Biochemist: The target is 3-oxoadipate enol-lactonase 2 from Pseudomonadota: MTTSMSAYRIGQGPALLLLHGIGSSRTGWDHQISRLKNSFTCIAPDLPGYGDSPDPAEPGLGAIVRGLAAVLDGRSAHVIGVSFGALAALAIARTYPSLVKSLVLADATLGKARERDSDRERWLMHRRALAGNLASRSLERAGEIAAPGAPVGVIEEIAAHMRRARPAGYLAVAQAIFETDAVPWLDRIVQPALIICGDQDSVTGLGVSEALAKHLPRAKLVEVAGAGHAPHIERPDRFAHAVQEFLNELSRTDGAAVTAD

The starting binder is a nanobody, numbered sequentially rather than by an antibody scheme: QVQLQESGGGLVQAGGSLRLSCAASGTISSIYKMGWYRQAPGKERELVASITDDGSTDYADSVKGRFTISRDNAKNTVYLQMNSLKPEDTAVYYCAVVVRLGDGTRIWKSYWGQGTQVTVSS

Modelled complex:
């Protein structure tokens, strides 16, 4: 397996694999790493075509997932993903179930393959147009990601992470989202899952998170009040608390009993 | 909260039949999905069968034609009829449900049973 993705590896303890979305990079996890590194080994890769990682050599979600498994280097992890990062987390759990201890799925997408063709194609064309203009349109796009009325500093931070994306990486992720329907996978993904959604998320919205909660056999949903599509940046304390509470609960119940909640 | 009461496991000869049942009780407003998962020693837990509130079913390929899932919505109970059992069906079988609680929340929650052992002797 190749390990060409560049990754942070910070902290001590059980592994957390932190997966960014299409309009971000590994630096989008900085607030969470600062809060979690004392208890966990935080592993945050740049996806192919983002930040310090080379452009994609091979197309498709499968290639991304194989690369992420290689970043783990045989180590199992709790996998935390935002937006596309949540789709990638589900794909890792499906393909490499023994590498995934649990899932945190924030403001997730399940892919766009089941949407109406005209809507999907319009979405893809907008992504292609944005890919050619990431730097010049990053503030506008960050404003669409964040909750209405988000502080300028939050919008500027989201935009800075987005500017670490390159057109090849951005388009590769857009195509993977366009082609994927993850709904049929969900009954077979048995790892415990925390589903997080900003209650002001207008990009993927609460409906996708509710679908995850209905389909995943071991999941619970937490809303983050006042957050949009990037709760890990917009409400970093609330996000970290939800993750820590979930992981602590799993530690208390690990190996002895199957629990609800 | 929600409690799951599983029954029907045990020891059976190859070719035999068992019927598992699982009753859900507690503060439940609706049950979307009920299902059975199994875990054999040294293997990952896997879906066996699931059934939604509209009666739609999904089965693992390894059990199609031999196992039948059904539910009784009035009793909040799911059943798994297991026919033509093979030694490879030996596992702990877990009931799983996805419900909306009667506490006024609109959030779906999942619950799992403690599991029941099924052993198929050759």
């Amino acid at each position: 397996m190749t390990t060409s993705m560049s990754a942070y590896r910070i902290g001590q303890g059980p592994a957390l694999l932190l997966l960014h979305g299409i309009g971000s990079s590994r630096t989008g996890w900085d607030h969470q790493i600062s809060r979690l590194k004392n208890s966990f080994t935080c592993i945050a890769p740049d996806l192919p075509g983002y930040g310090d990682s080379p452009d994609p050599a091979e197309p498709g979600l499968g290639a991304i997932v194989r690369g992420l498994a290689a970043v783990l280097d045989g180590r199992s992890a709790h996998v935390i993903g935002v937006s596309f990062g949540a789709l990638a987390a589900l794909a890792i759990a499906r393909t490499y179930p023994s590498l995934v201890k649990s899932l945190v799925l924030a403001d997730a997408t399940l892919g766009k393959a089941r949407e109406r063709d005209s809507d999907r194609e319009r979405w893809l064309m907008h992504r292609r147009a944005l890919a050619g203009n990431l730097a010049s349109r990053s503030l506008e796009r960050a404003g669409e990601i964040a909750a209405p009325g988000a502080p300028v500093g939050v919008i500027e931070e989201i935009a800075a992470h987005m500017r670490r994306a390159r057109p090849a990486g951005y388009l590769a992720v857009a195509q993977a989202i366009f082609e994927t329907d993850a709904v049929p996978w969900l009954d077979r993904i048995v790892q415990p899952a925390l589903i997080i959604c900003g209650d002001q998320d207008s990009v993927t919205g609460l409906g996708v998170s509710e679908a995850l909660a209905k389909h995943l056999p071991r999941a619970k949903l937490v809303e983050v009040a006042g957050a949009g599509h990037a709760p890990h940046i917009e409400r970093p304390d609330r996000f970290a608390h939800a993750v820590q509470e979930f992981l602590n609960e799993l530690s208390r119940t690990d190996g002895a009993a199957v629990t609800a909640d | 909260q929600v409690q799951l009461q599983e029954s029907g496991g045990g020891l059976v000869q190859a070719g035999g039949s068992l019927r598992l049942s699982c009753a859900a009780s507690g503060t439940i407003s609706s049950i979307y999905k009920m299902g059975w998962y199994r875990q054999a020693p040294g293997k990952e837990r896997e879906l066996v069968a699931s059934i939604t509130d509209d009666g739609s079913t999904d089965y693992a390929d390894s059990v199609k034609g031999r196992f039948t899932i059904s539910r009784d919505n009035a009793k909040n109970t799911v059943y798994l009829q297991m026919n033509s059992l093979k030694p490879e069906d030996t596992a702990v079988y877990y009931c799983a449900v996805v419900v909306r609680l009667g506490d006024g929340t609109r959030i779906w929650k999942s619950y799992w049973g403690q599991g029941t052992q099924v052993t198929v002797s050759s």

How does it sit?

Structural biologist: Every structure and binding change here is a computed prediction, with no laboratory measurement behind it. In the binder's CDR1, Y32 rests on target K214 and K33 pairs with target D187. In CDR2, D58 pairs with target R188, though it also lies near the like-charged D187. CDR3 reaches from target A213 and K214 to the strand carrying A219 and L221, while framework residues Y37 and W112 both cover target P217.

Biochemist: The first step is V98T+W108Y+K109E. Binder V98 touches target K214, W108 lies against A213 and K214, and K109 grazes D261. How does predicted affinity change?

Structural biologist: It rises, so this becomes the reference, the design that later steps build on. T98 and Y108 keep those contacts, and E109 grazes target A219. Binder Y108 and R106 gain packing on target E210, while I107 loses its packing on L221. The smaller ring may fit the helix better, but no replacement can be credited alone.

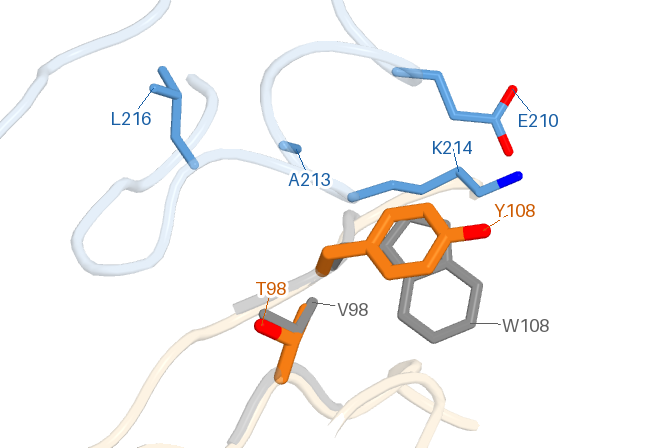
W108Y and V98T near target E210, A213, K214 and L216, with old side chains gray, new ones orange and target residues blue. Dashes in these pictures mark polar contacts in a single prediction; the text counts only contacts that most of the models share.

Biochemist: Binder D58 forms a salt bridge with target R188, Y59's backbone hydrogen-bonds to that arginine, and S110 bonds to the backbone of P217 and A219. How would you rate D58E+Y59F+S110R?

Structural biologist: Very harmful to binding, most likely. No reliable pose emerges, so the new contacts are unknown. I suspect arginine cannot fit where serine's small hydroxyl reaches the target backbone, though the other replacements may contribute.

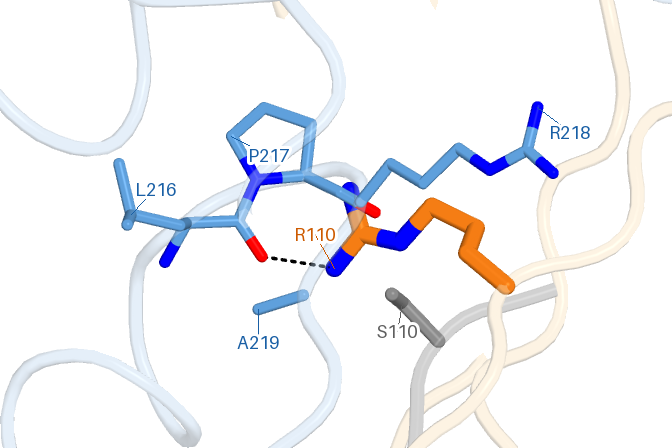
S110R beside target L216, P217, R218 and A219.

Biochemist: Binder K33 pairs with target D187 and bonds to H215's backbone, while Y108 covers E210, A213 and K214. Is K33H+Y108D stronger or weaker than the reference?

Structural biologist: A much weaker binder is predicted, with no dependable placement. Histidine is shorter than lysine and mostly neutral, and aspartate puts a negative charge near target E210. Either could be responsible.

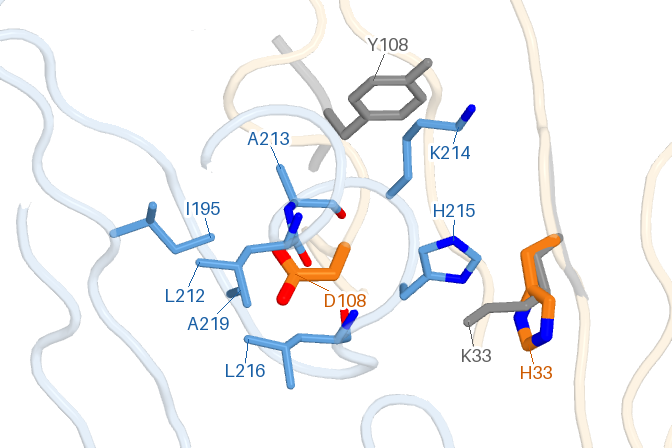
Y108D and K33H, overlaid on the earlier pose, near target A213, K214 and H215.

Biochemist: Does Y59Q+Y108D improve binding? It changes that same ring, plus the tyrosine whose backbone bonds to target R188.

Structural biologist: No, predicted binding is far worse, and the pose is uncertain. Glutamine could still make a backbone bond, so suspicion falls on Y108D, although it is not tested alone.

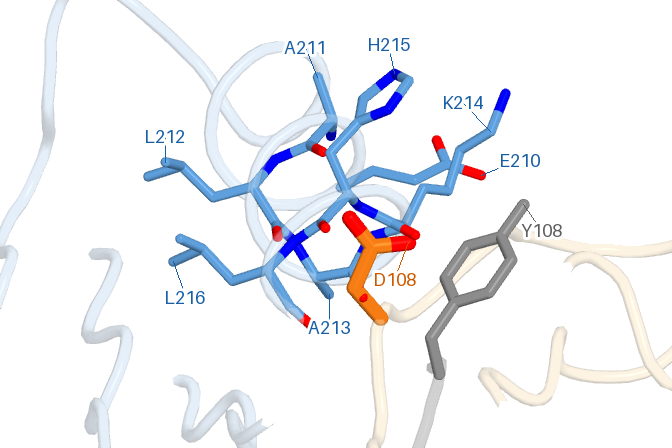
Y108D, overlaid on the earlier pose, near target E210, A213 and K214.

Biochemist: What is expected of Y108K+S110K, replacing the ring on the target helix and the serine bonded to target P217 and A219?

Structural biologist: Probably greatly diminished binding, with no trustworthy complex. A positive charge at 108 offers no rescue in this combination. Lysine plausibly supplies neither the ring's flat surface nor serine's short-range hydrogen bonds.

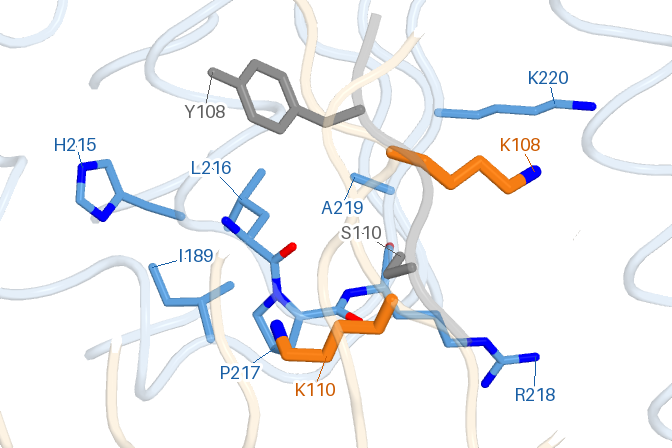
Y108K and S110K, overlaid on the earlier pose, near target H215 through K220.

Biochemist: K33R alone replaces the lysine that contacts target D187 and H215's backbone. What happens to predicted affinity?

Structural biologist: It rises, and K33R joins the reference. R33 bonds to the backbones of target K214 and H215 and leans on H215, giving up the D187 salt bridge. Its guanidinium group offers more hydrogen-bond donors, which may explain the gain. Binder Y32 and I107 gain packing on target H215 and L221 respectively, R106 and Y108 lose theirs on E210, and binder R45 approaches the like-charged R218.

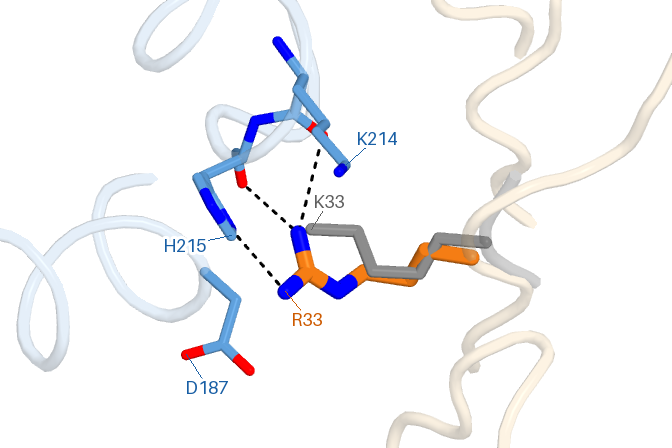
K33R with target D187, K214 and H215.

Biochemist: Binder I107 now rests on target E210 and L221, and S110 still bonds to P217 and A219. How do you rate I107T+S110M?

Structural biologist: Severely harmful, most likely, and the binder cannot be placed reliably. Threonine offers less hydrophobic surface, while methionine adds bulk and lacks a hydroxyl. Both could loosen CDR3.

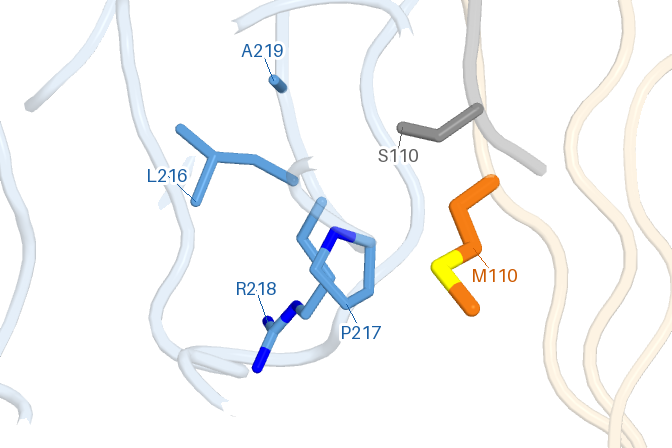
S110M beside target L216, P217, R218 and A219.

Biochemist: Binder Y32 lies against target K214 and H215, and R33 bonds to their backbones. Is Y32W+R33S stronger or weaker?

Structural biologist: Far weaker in the prediction, with no settled pose. Serine probably cannot span the distance arginine does, though tryptophan's bulk could also matter.

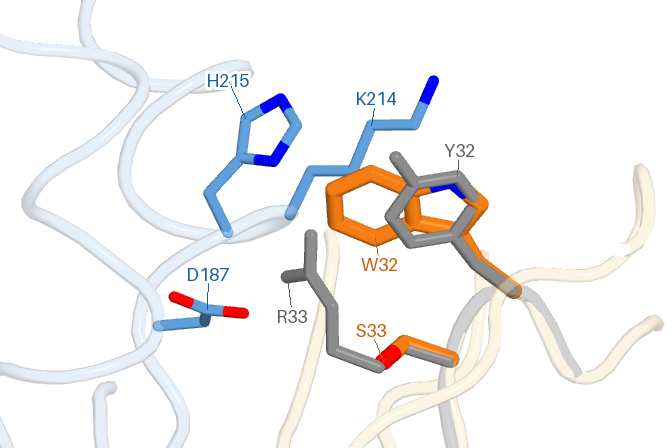
Y32W and R33S, overlaid on the earlier pose, with target D187, K214 and H215.

Biochemist: Y32E+Y108V+S110W changes two rings touching target K214 and the serine bonded to P217 and A219. Does it bind better?

Structural biologist: No, computed binding drops steeply, leaving no contacts I can trust. Removing both rings may strip packing from K214, and tryptophan may crowd the backbone that serine approaches.

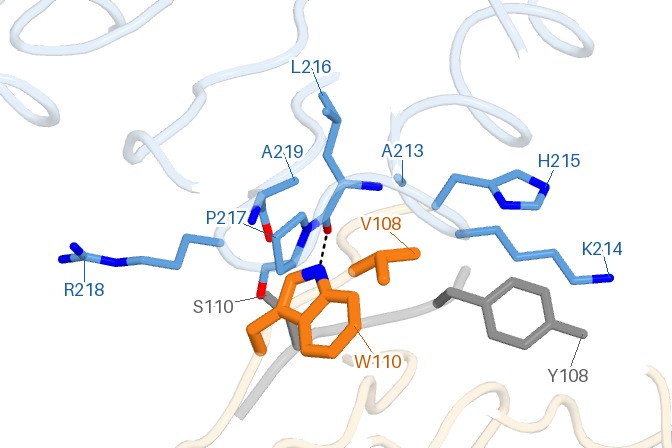
S110W and Y108V along target A213 through A219.

Biochemist: Binder R33 holds target K214 and H215, I107 touches E210 and L221, and Y108 touches K214. What should we expect from R33E+I107E+Y108R?

Structural biologist: Probably much poorer binding, without a credible pose. Glutamate cannot donate arginine's hydrogen bonds, and binder E107 and R108 could be repelled by target E210 and K214 respectively. These effects cannot be separated.

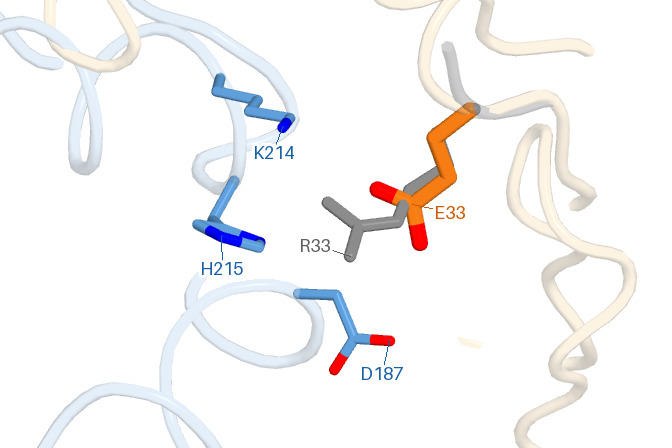
R33E, overlaid on the earlier pose, with target D187, K214 and H215.

Biochemist: Binder Y32 rests on target K214 and H215, while R106 has no consistent partner. How does Y32K+R106L change predicted affinity?

Structural biologist: It rises, and both replacements enter the reference. L106 settles against target K220, perhaps favoring its hydrocarbon stem where arginine would meet a like charge. K32 only brushes target K214, but binder T52 now packs there and D53 forms a salt bridge with it. R33 trades its backbone bonds for a salt bridge with target D187, and binder R45 is no longer close to R218. Either replacement could drive the gain.

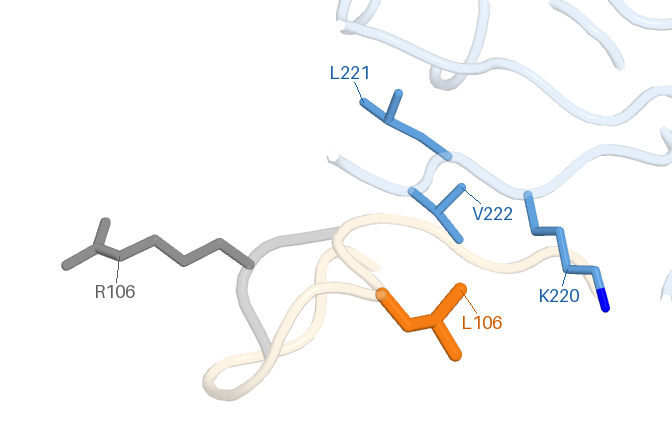
R106L, with the old binder overlaid on the new pose, near target K220, L221 and V222.

Biochemist: Binder T98 lightly touches target A213, K214 and L216. Y108 now covers E210, A213, K214 and L221, and pairs backbones with L221. Your rating of T98S+Y108N?

Structural biologist: Very harmful, most likely, with the placement unresolved. Both side chains shrink, and I suspect the greater cost is losing the ring that spans the target's helix and strand.

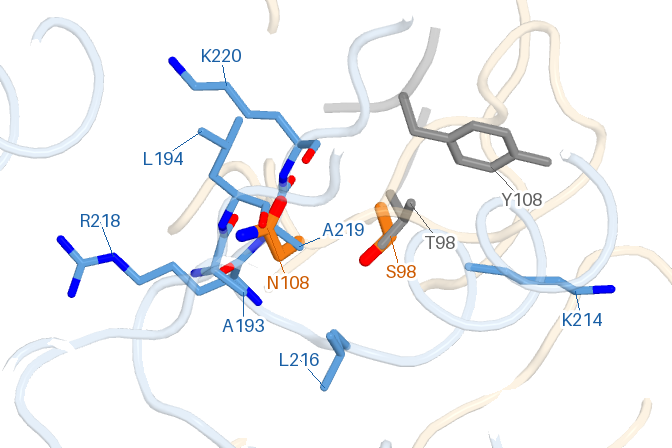
Y108N and T98S, overlaid on the earlier pose, near target K214, L216 and A219.

Biochemist: Binder Y59's backbone bonds to target R188, T98 brushes the helix end, and R100 forms a salt bridge with E210. Is Y59L+T98R+R100A stronger or weaker?

Structural biologist: Much weaker, as modelled, and no pose is convincing. Alanine cannot make the salt bridge, and arginine at 98 may be too large and too near target K214's charge.

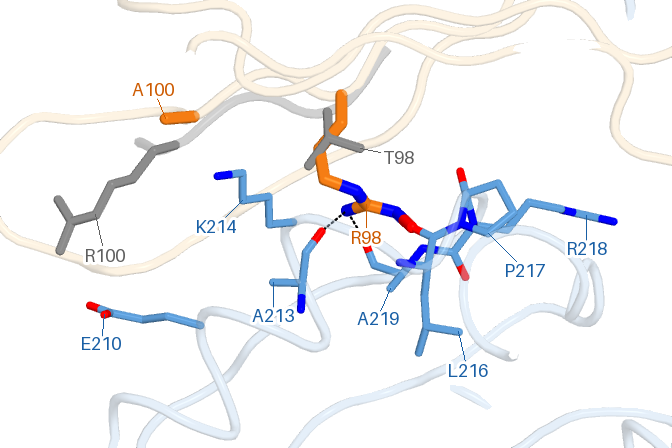
T98R and R100A near target E210, A213, K214 and L216.

Biochemist: Binder T52 touches target K214, R100 pairs with E210, and T105 shares a backbone hydrogen bond with E223. Does T52P+R100H+T105R help?

Structural biologist: No, predicted binding is far worse. P52 only skims K214, and H100 has no stable partner. R105 keeps the backbone bond, and binder S50 gains a hydrogen bond to target D187. The weakened hold on the helix seems the likeliest cause.

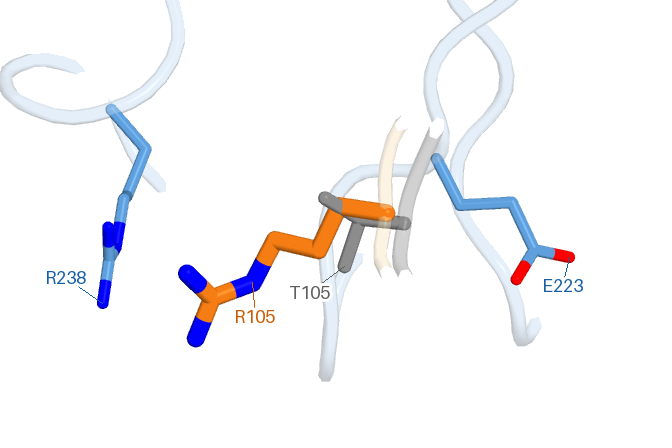
T105R with target E223 and R238.

Biochemist: Binder T105 pairs backbones with target E223, and I107 does so with L221 while packing against both. What is expected of T105Y+I107R?

Structural biologist: Probably sharply diminished binding. Neither new residue keeps a steady contact, suggesting that the strand pairing comes apart here. Binder R33 gains a bond to target H215's backbone, S50 bonds to D187 and E44 touches P97, apparently without compensating.

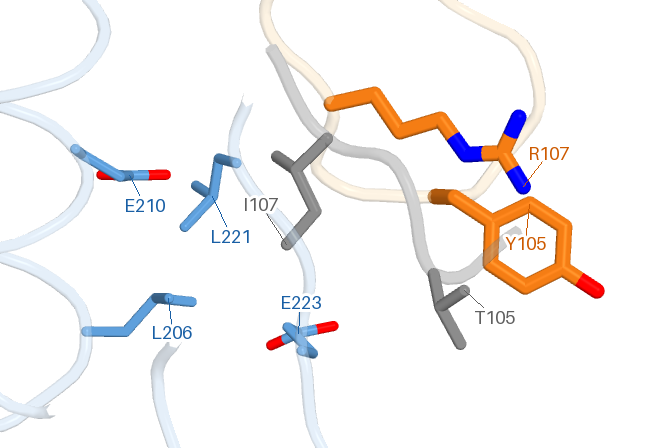
I107R and T105Y near target L206, E210, L221 and E223.

Biochemist: Binder R33 pairs with target D187 and rests on K214 and H215. S110 bonds to P217 and A219 and touches R218. What does R33H+S110M do to predicted affinity?

Structural biologist: It falls a long way, and the pose becomes unreliable. Histidine probably lacks the reach and charge for D187, and methionine cannot reproduce serine's side-chain hydrogen bonds.

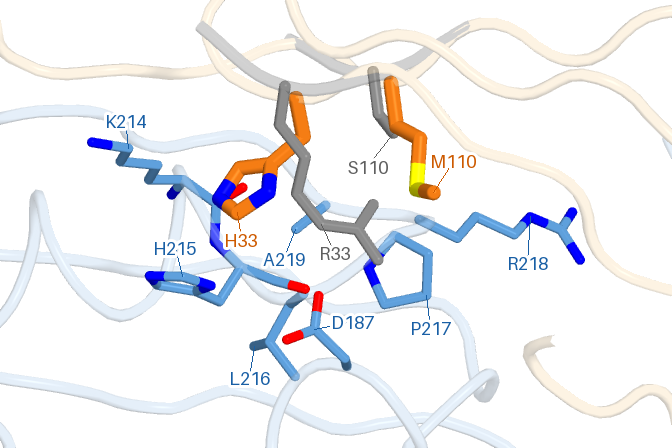
R33H and S110M, overlaid on the earlier pose, near target D187, H215, P217 and A219.

Biochemist: Which design comes out best overall?

Structural biologist: The one carrying Y32K+K33R+V98T+R106L+W108Y+K109E, predicted to bind far better than the start: QVQLQESGGGLVQAGGSLRLSCAASGTISSIKRMGWYRQAPGKERELVASITDDGSTDYADSVKGRFTISRDNAKNTVYLQMNSLKPEDTAVYYCAVTVRLGDGTLIYESYWGQGTQVTVSS

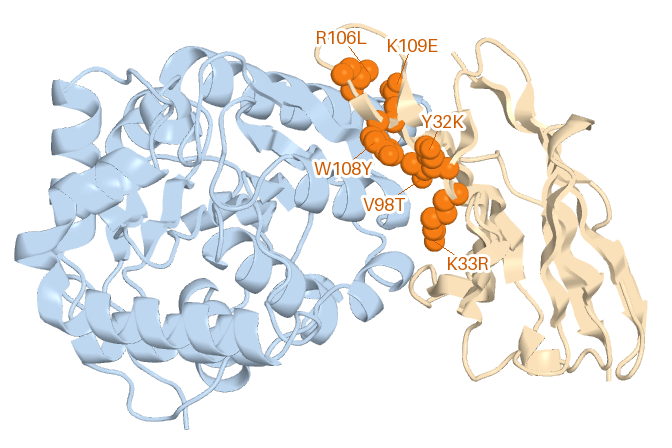
The final complex, with the target pale blue, the binder pale orange and side chains that differ from the start as orange spheres.

Biochemist: So what does this target want from a binder?

Structural biologist: The predictions favor a CDR3 that pairs backbones with the target strand from A219 to E223. It carries hydrophobic side chains at 106 and 107 against target K220 and L221, an aromatic ring at 108 spanning helix and strand, and a small hydroxyl at 110 for the backbone of P217 and A219.

They also favor a long, positive side chain at binder 33, where arginine over lysine is the only gain traced to a single replacement. Binder D53, D58 and R100 complement the charges of target K214, R188 and E210, while framework Y37 and W112, never varied, cover P217.

The predictions argue against bulk at 110, nonaromatic residues at 108, polar or charged ones at 107, shorter or acidic ones at 33, and losing arginine at 100. Each of those warnings is inferred from combined replacements.